Designing a minibinder against Mesorhizobium ketosteroid isomerase

The surface that the binder covered on ketosteroid isomerase from Mesorhizobium was a largely hydrophobic floor of beta strands, bordered by helices and loops and dotted with charged side chains. The starting design, a 67-residue minibinder, approached it with an acidic N-terminal loop and two helices. All structures and outcomes here came from computation, not from experiment.

Target sequence: MCEASPDLPELYAENTSVVHPFDPLKRPELVGREALRRHFGAMKGTPTIRLEPTNIHVHETADPEVIVAEFSYAGHVIESGEAVSYPCIFVMRVRNGEIVESRDYVDHVGSAEARGMLSDLMEKIRQKRLTSSANAG

Starting binder: DDDFDFDFSDSEDVGLYFLLKAIIAAYAAARNGQIPNPPEMLRTVESALRRFRREMDDDYRRRRRRR

Folding the sequences together gives this model.
Amino acid sequence: MCEASPDLPELYAENTSVVHPFDPLKRPELVGREALRRHFGAMKGTPTIRLEPTNIHVHETADPEVIVAEFSYAGHVIESGEAVSYPCIFVMRVRNGEIVESRDYVDHVGSAEARGMLSDLMEKIRQKRLTSSANAG
Amino acid sequence: DDDFDFDFSDSEDVGLYFLLKAIIAAYAAARNGQIPNPPEMLRTVESALRRFRREMDDDYRRRRRRR
């Protein structure tokens, strides 16, 4: 039993918050360290792309707890070698060395395209719009 | 199914995400006077990140080789 690496969620405060404001599926806020552990612990797929963060620019704000990081994920499709890249911005509040909240502004369309899942994403968006036509209000 | 995430397909993607968050959080903490000079701290965090990536890669390959 190895516990050293799985402690990555402990970078976050127990009552942390992670949201994705640009998410076309409007997926819900991840609230709390355990929600993060459960959500990300379920990612068991086979890698199709290989990425690293590039062009990292960190901006300080007037609030000493709040920092803005701009960067791009960049890399290649493993099978074909085709280059891929998409931008991200994280707006994070850090207190006592822990992340207490984060807004992850991700190019989700670019991410899906890089992963060969653009058609799948578009279909999920269409399905969500059809099921959210609750006009009984 | 409801937890499907188009931004993360595997544990490598997740590891990269958390390591990046660790670097940014460490930088923010240093800015608040909790860690020495940010340029020196960045080098230390970069070294730790490379080491952690290697450990993640070794663990990933170990799981695949075991089968």

Each candidate was made from, and compared with, the parent, meaning the best design up to that point. Residues belong to the binder unless identified as the target's.

1. A25->I left predicted binding about unchanged. In the first helix, A25 lay against target V94 and I99, and isoleucine also reached target L11 and G97. Contacts lost by F6, Y27 and A28 may have cancelled the benefit, and the mutation was not kept.

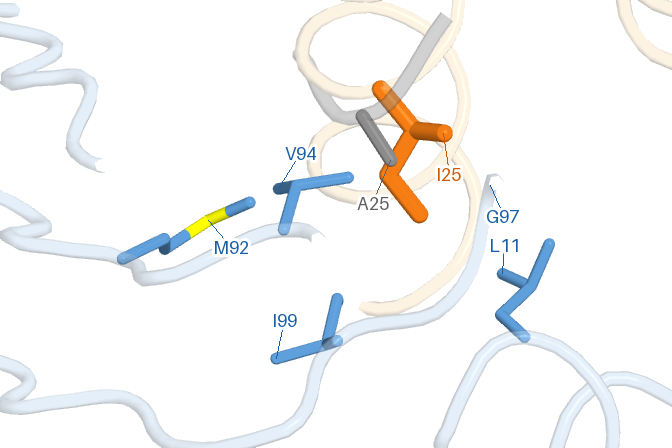
A25->I beside target L11, V94, G97 and I99, with the old side chain gray, the new one orange and target residues blue. Throughout, dashed lines are the polar contacts of just the one model drawn; only those that persist from model to model count as bonds in the text.

2. D1->G + K21->V gave a predicted loss, with no reliable model of the complex. D1 had only grazed target K124, whereas K21 had run past target F90, M92 and I99 to form a hydrogen bond with target S102 and a salt bridge with target D104. Valine can make neither bond, so it was the likelier cause, though it was not tested alone.

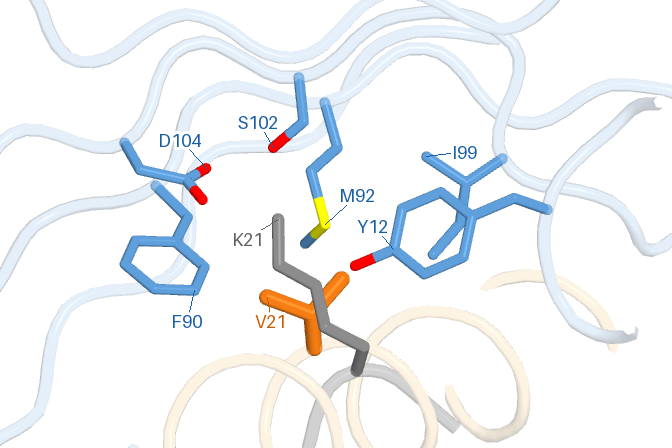
K21->V among target F90, M92, I99, S102 and D104.

3. F18->I + L19->S + R31->W + F52->L was predicted to bind more weakly, and its placement was uncertain. F18 had nestled among target L8, P9, Y12 and F40, with F52 and, marginally, L19 also touching that leucine. R31 had formed a salt bridge with target E60. Reduced hydrophobic bulk or the missing charge could each have contributed.

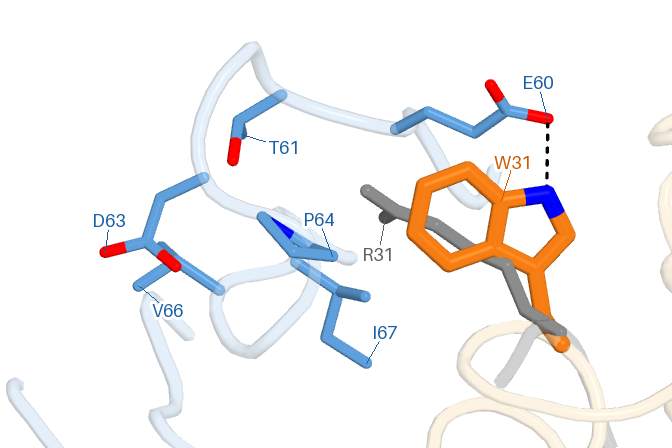
R31->W near target E60, P64 and I67.

4. D3->L + D5->G + Y17->F + L20->F brought a predicted loss. No dependable pose emerged, but the parent offered clues. Glycine removed the carboxylate that had bonded to target R27 and H39, and F17 lacked the hydroxyl that had bonded to target D104. D3 had been peripheral, while a ring replacing L20 might have crowded target P53, F71 and F90.

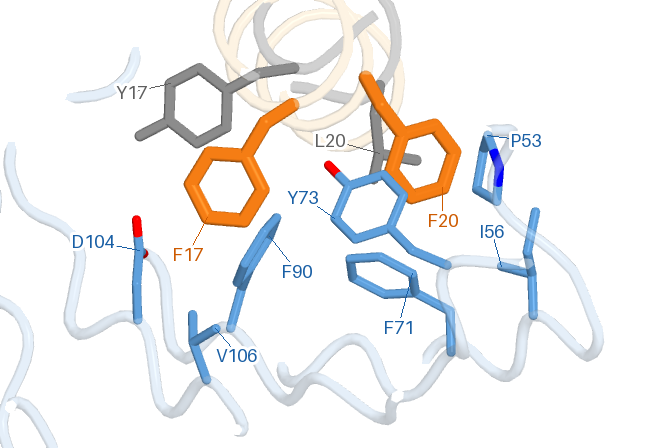
Y17->F + L20->F with target P53, F71, F90 and D104.

5. F18->R + A25->V made no appreciable difference to predicted binding. Of the phenylalanine's partners, R18 retained only target L8, while V25 held target I99 and traded target V94 for G97. The two mutations may have offset each other. The starting design remained the parent.

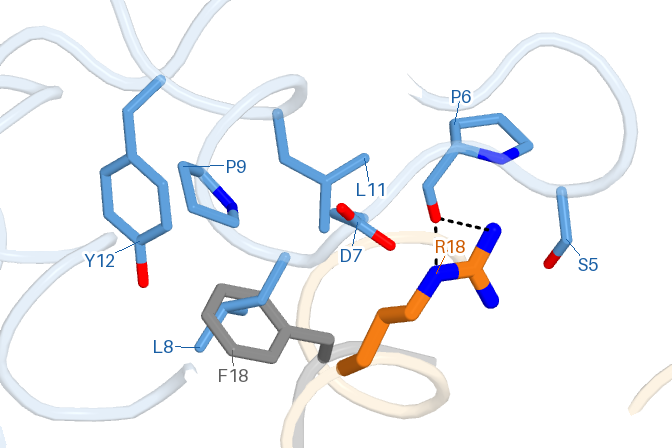
F18->R beside target L8, P9 and Y12.

6. For F4->V + F8->E + I24->D + R31->W, the result was a predicted loss, without a trustworthy bound structure. F8 had rested on target F40 and M43, and I24 on target A69 and M92. Burying carboxylates against such nonpolar groups is costly, which may explain the result, although the contacts of F4 with target M117 and R31 with target E60 were also at stake.

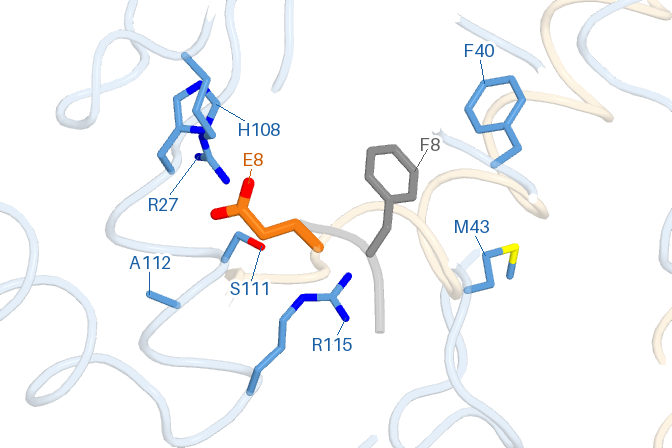
F8->E near target F40, M43 and R115.

7. F8->Y + L16->N + L20->M + A30->Y was predicted to bind more tightly and became the parent. Y8 kept target F40 and exchanged target M43 for Y73. N16 stayed against target P53 and Y73 while hydrogen-bonding to the backbone of target L51, something a leucine side chain cannot do. Flexible M20 reached target I56 in place of F90, and Y30 found no lasting partner. Elsewhere, Y27 gained a hydrogen bond to target E60. No single mutation could be credited.

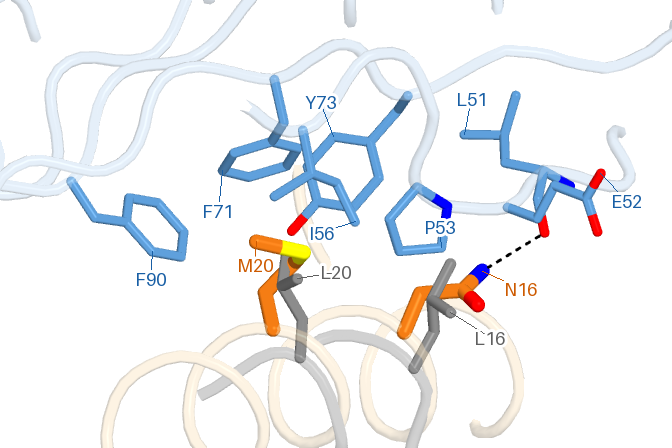
L20->M + L16->N against target L51, P53, I56, F71 and Y73.

8. F6->Q + E12->L produced a large predicted loss, and the binder could not be placed reliably. From the loop, F6 had fitted among target L25, M117, D120, L121 and K124, a partly hydrophobic pocket that polar glutamine would probably suit poorly. Leucine also removed the charge with which E12 had paired with target R50.

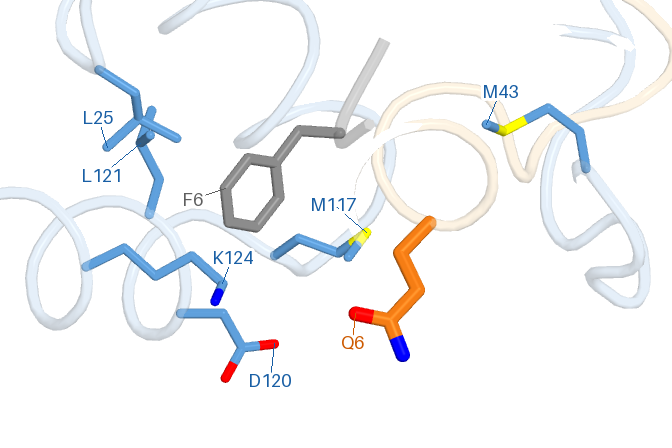
F6->Q, laid onto the parent's pose, among target L25, M117, L121 and K124.

9. R63->A was predicted to bind more weakly. Neither residue at this second-helix position touched the target consistently, so its own contacts did not explain the result. The effect may have been indirect, since F6 slipped away from target L25, D120 and K124 while the loop picked up other contacts.

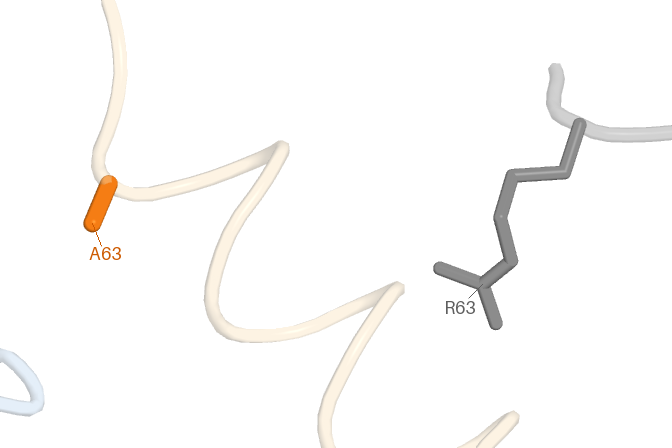
R63->A, with the parent laid onto the new pose and no target residue close enough to draw.

10. With F4->I + F6->W + K21->L + D59->Y came a large predicted loss and no settled pose. F4 and F6 had both leaned on target M117 and K124, and differently shaped side chains may have spoiled that fit. Leucine could not reproduce the bonds from K21 to target S102 and D104. D59, which had no regular partner, was a less obvious suspect.

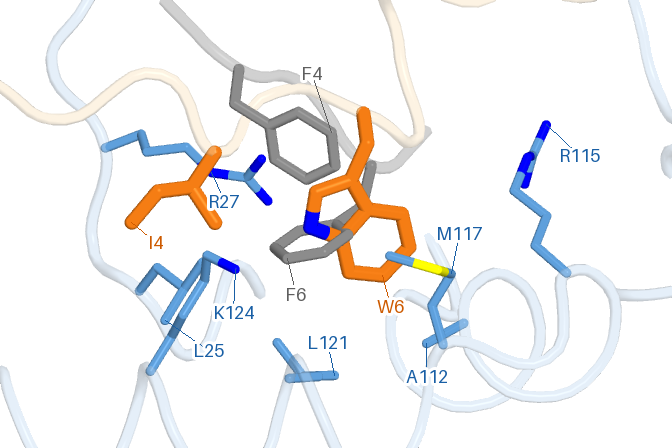
F6->W + F4->I near target L25, M117, L121 and K124.

11. D3->E + D5->R + F6->E + F18->D was predicted to bind far more weakly, and its bound arrangement was unresolved. The mutation at D3 was conservative, but arginine reversed a charge that had paired with target R27. Acids also replaced the rings at F6, beside target M117 and L121, and F18, beside target L8 and L11. Both repulsion and lost hydrophobic burial were plausible causes.

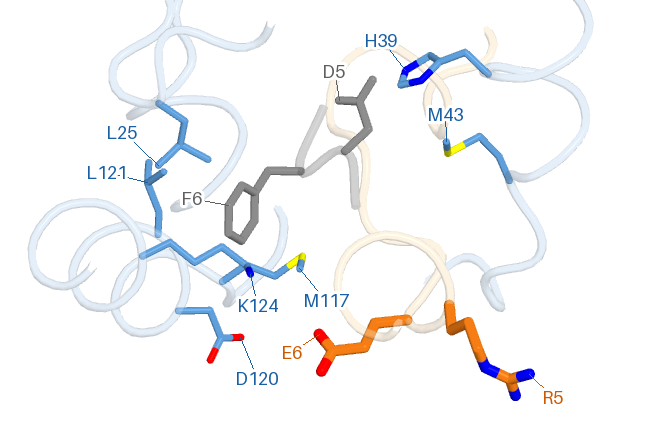
F6->E + D5->R, laid onto the parent's pose, near target H39, M43, M117 and L121.

12. F18->R on its own caused a large predicted loss, leaving no credible model of the complex. The ring had covered target L8, P9, L11, Y12 and F40, and arginine apparently could not replace it in this parent. Candidate 5 had tolerated the same mutation, so its cost seemed to depend on the surrounding sequence.

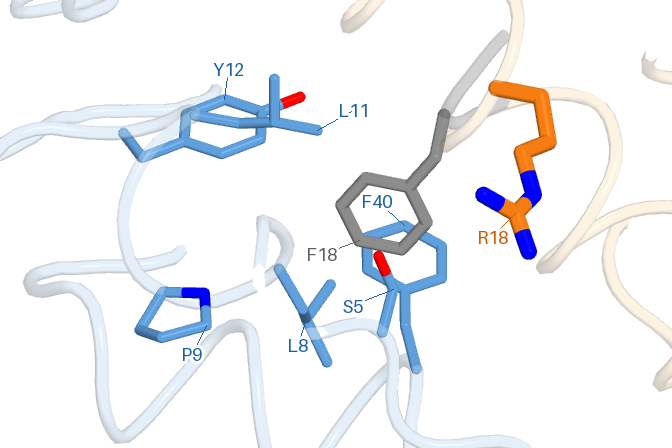
F18->R among target L8, P9, L11, Y12 and F40.

13. D10->Y + R63->Q was predicted to bind about as well as the parent and was not carried forward. D10 had lain along target G45 and P47, whereas tyrosine only brushed target M43. Position 63 still lacked a stable contact. Because the binder adopted a different pose, this tie said little about either mutation.

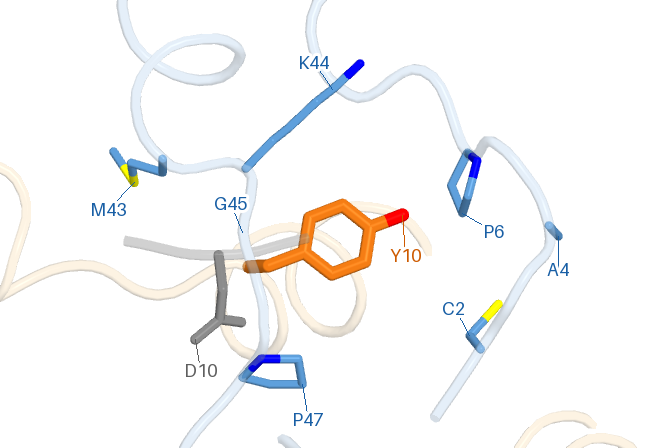
D10->Y near target M43, G45 and P47.

14. F4->E + V14->F + K21->R + D57->E led to a predicted loss, with the binder's position left in doubt. E4 put a charge where a ring had met target M117, and F14 added bulk where valine had fitted against target F40 and M43. R21 kept the positive charge, but its broader tip may have fitted poorly at target S102 and D104. D57 had made no persistent contact.

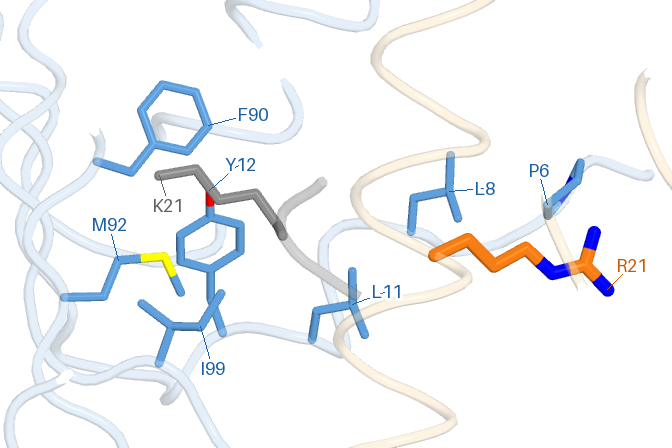
K21->R, laid onto the parent's pose, among target Y12, F90, M92 and I99.

15. D3->P + D10->S + A25->V + P38->R yielded a predicted gain, and all four mutations were carried forward. In this parent A25 had scarcely reached target V94, while valine met target L11, G97 and I99. S10 kept target P47 but not G45, and neither P3 nor R38 engaged the target steadily. Better hydrophobic filling at position 25 may have helped, although enlarging it had brought no net benefit in candidates 1 and 5. In the loop, S9 also gained a hydrogen bond to target R115.

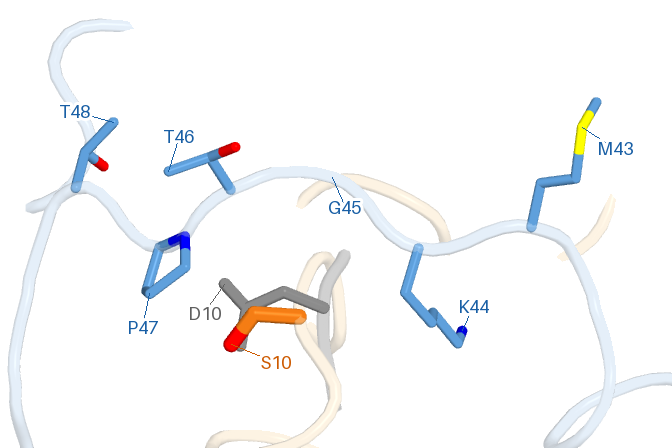
D10->S beside target G45, T46 and P47.

16. F18->R was predicted to bind more tightly, making this candidate the parent. Here F18 had touched only target L8 and L11, so there was probably less to lose than in candidate 12. Arginine lay against target L8 and D7, where the acid may have favored its charge, though no salt bridge was seen. Both designs that accepted R18 carried V25, a suggestive link that no candidate isolated.

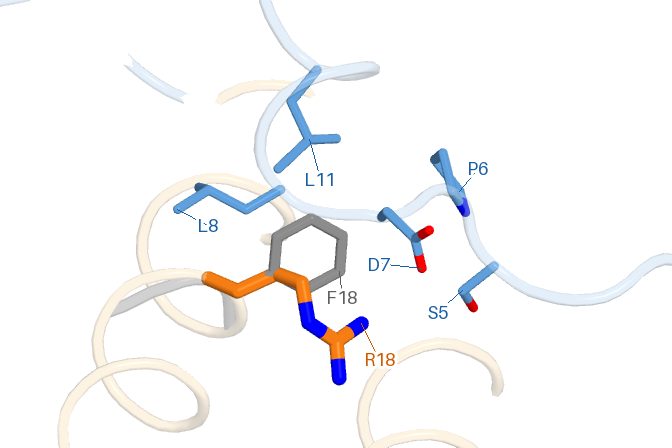
F18->R beside target D7, L8 and L11.

17. M20->I + F52->W gave a predicted gain and was kept. Branched isoleucine preserved methionine's contacts with target P53, I56 and F71 and added target F90. In the second helix, W52 reached target E52, whereas F52 had lacked a steady partner in this parent. K21 also gained a hydrogen bond to target Y12. Closer packing at either mutated position could have been responsible.

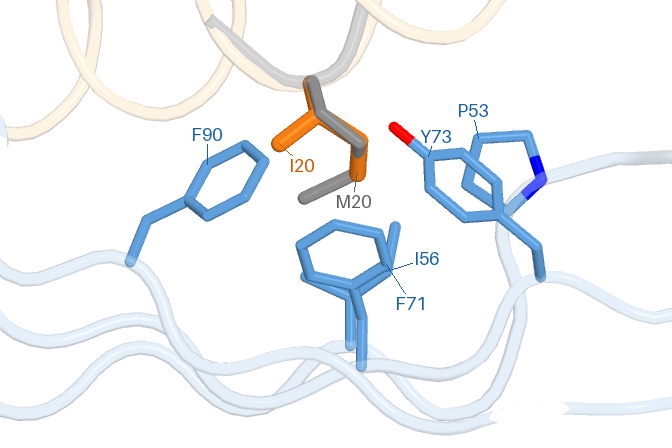
M20->I against target P53, I56, F71 and F90.

Candidate 17 was the best design overall and was predicted to bind far more tightly than the start, with a confidently modelled interface. It carried D3->P + F8->Y + D10->S + L16->N + F18->R + L20->I + A25->V + A30->Y + P38->R + F52->W.

Final binder: DDPFDFDYSSSEDVGNYRLIKAIIVAYAAYRNGQIPNRPEMLRTVESALRRWRREMDDDYRRRRRRR

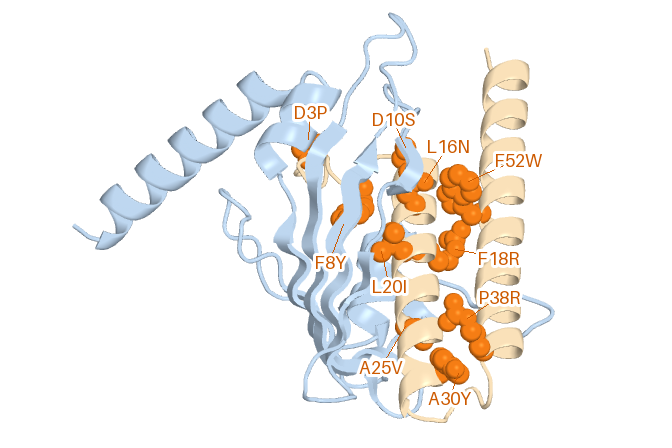
The final complex, with the target pale blue, the binder pale orange and side chains that differ from the start as orange spheres.

The predictions favored an interface carried by the N-terminal loop and first helix, though most evidence came from combined mutations. In the loop, they favored phenylalanines at positions 4 and 6 against target M117, and acids at 5 and 7 near target H39 and R27. Along the helix, they favored aliphatic side chains at 20, 24 and 25 over the target's strands, an amide at 16 for the backbone of target L51, and Y17 and K21 bonded to target D104. E12, D13 and R31 supplied complementary charges for target R50, R115 and E60. Position 18 depended on context, with arginine preferred only once the ring there had lost much of its contact. The changes to avoid, judging by the predicted losses, were acids on hydrophobic patches, broken salt bridges, replacements of F6 or K21, and alanine at position 63.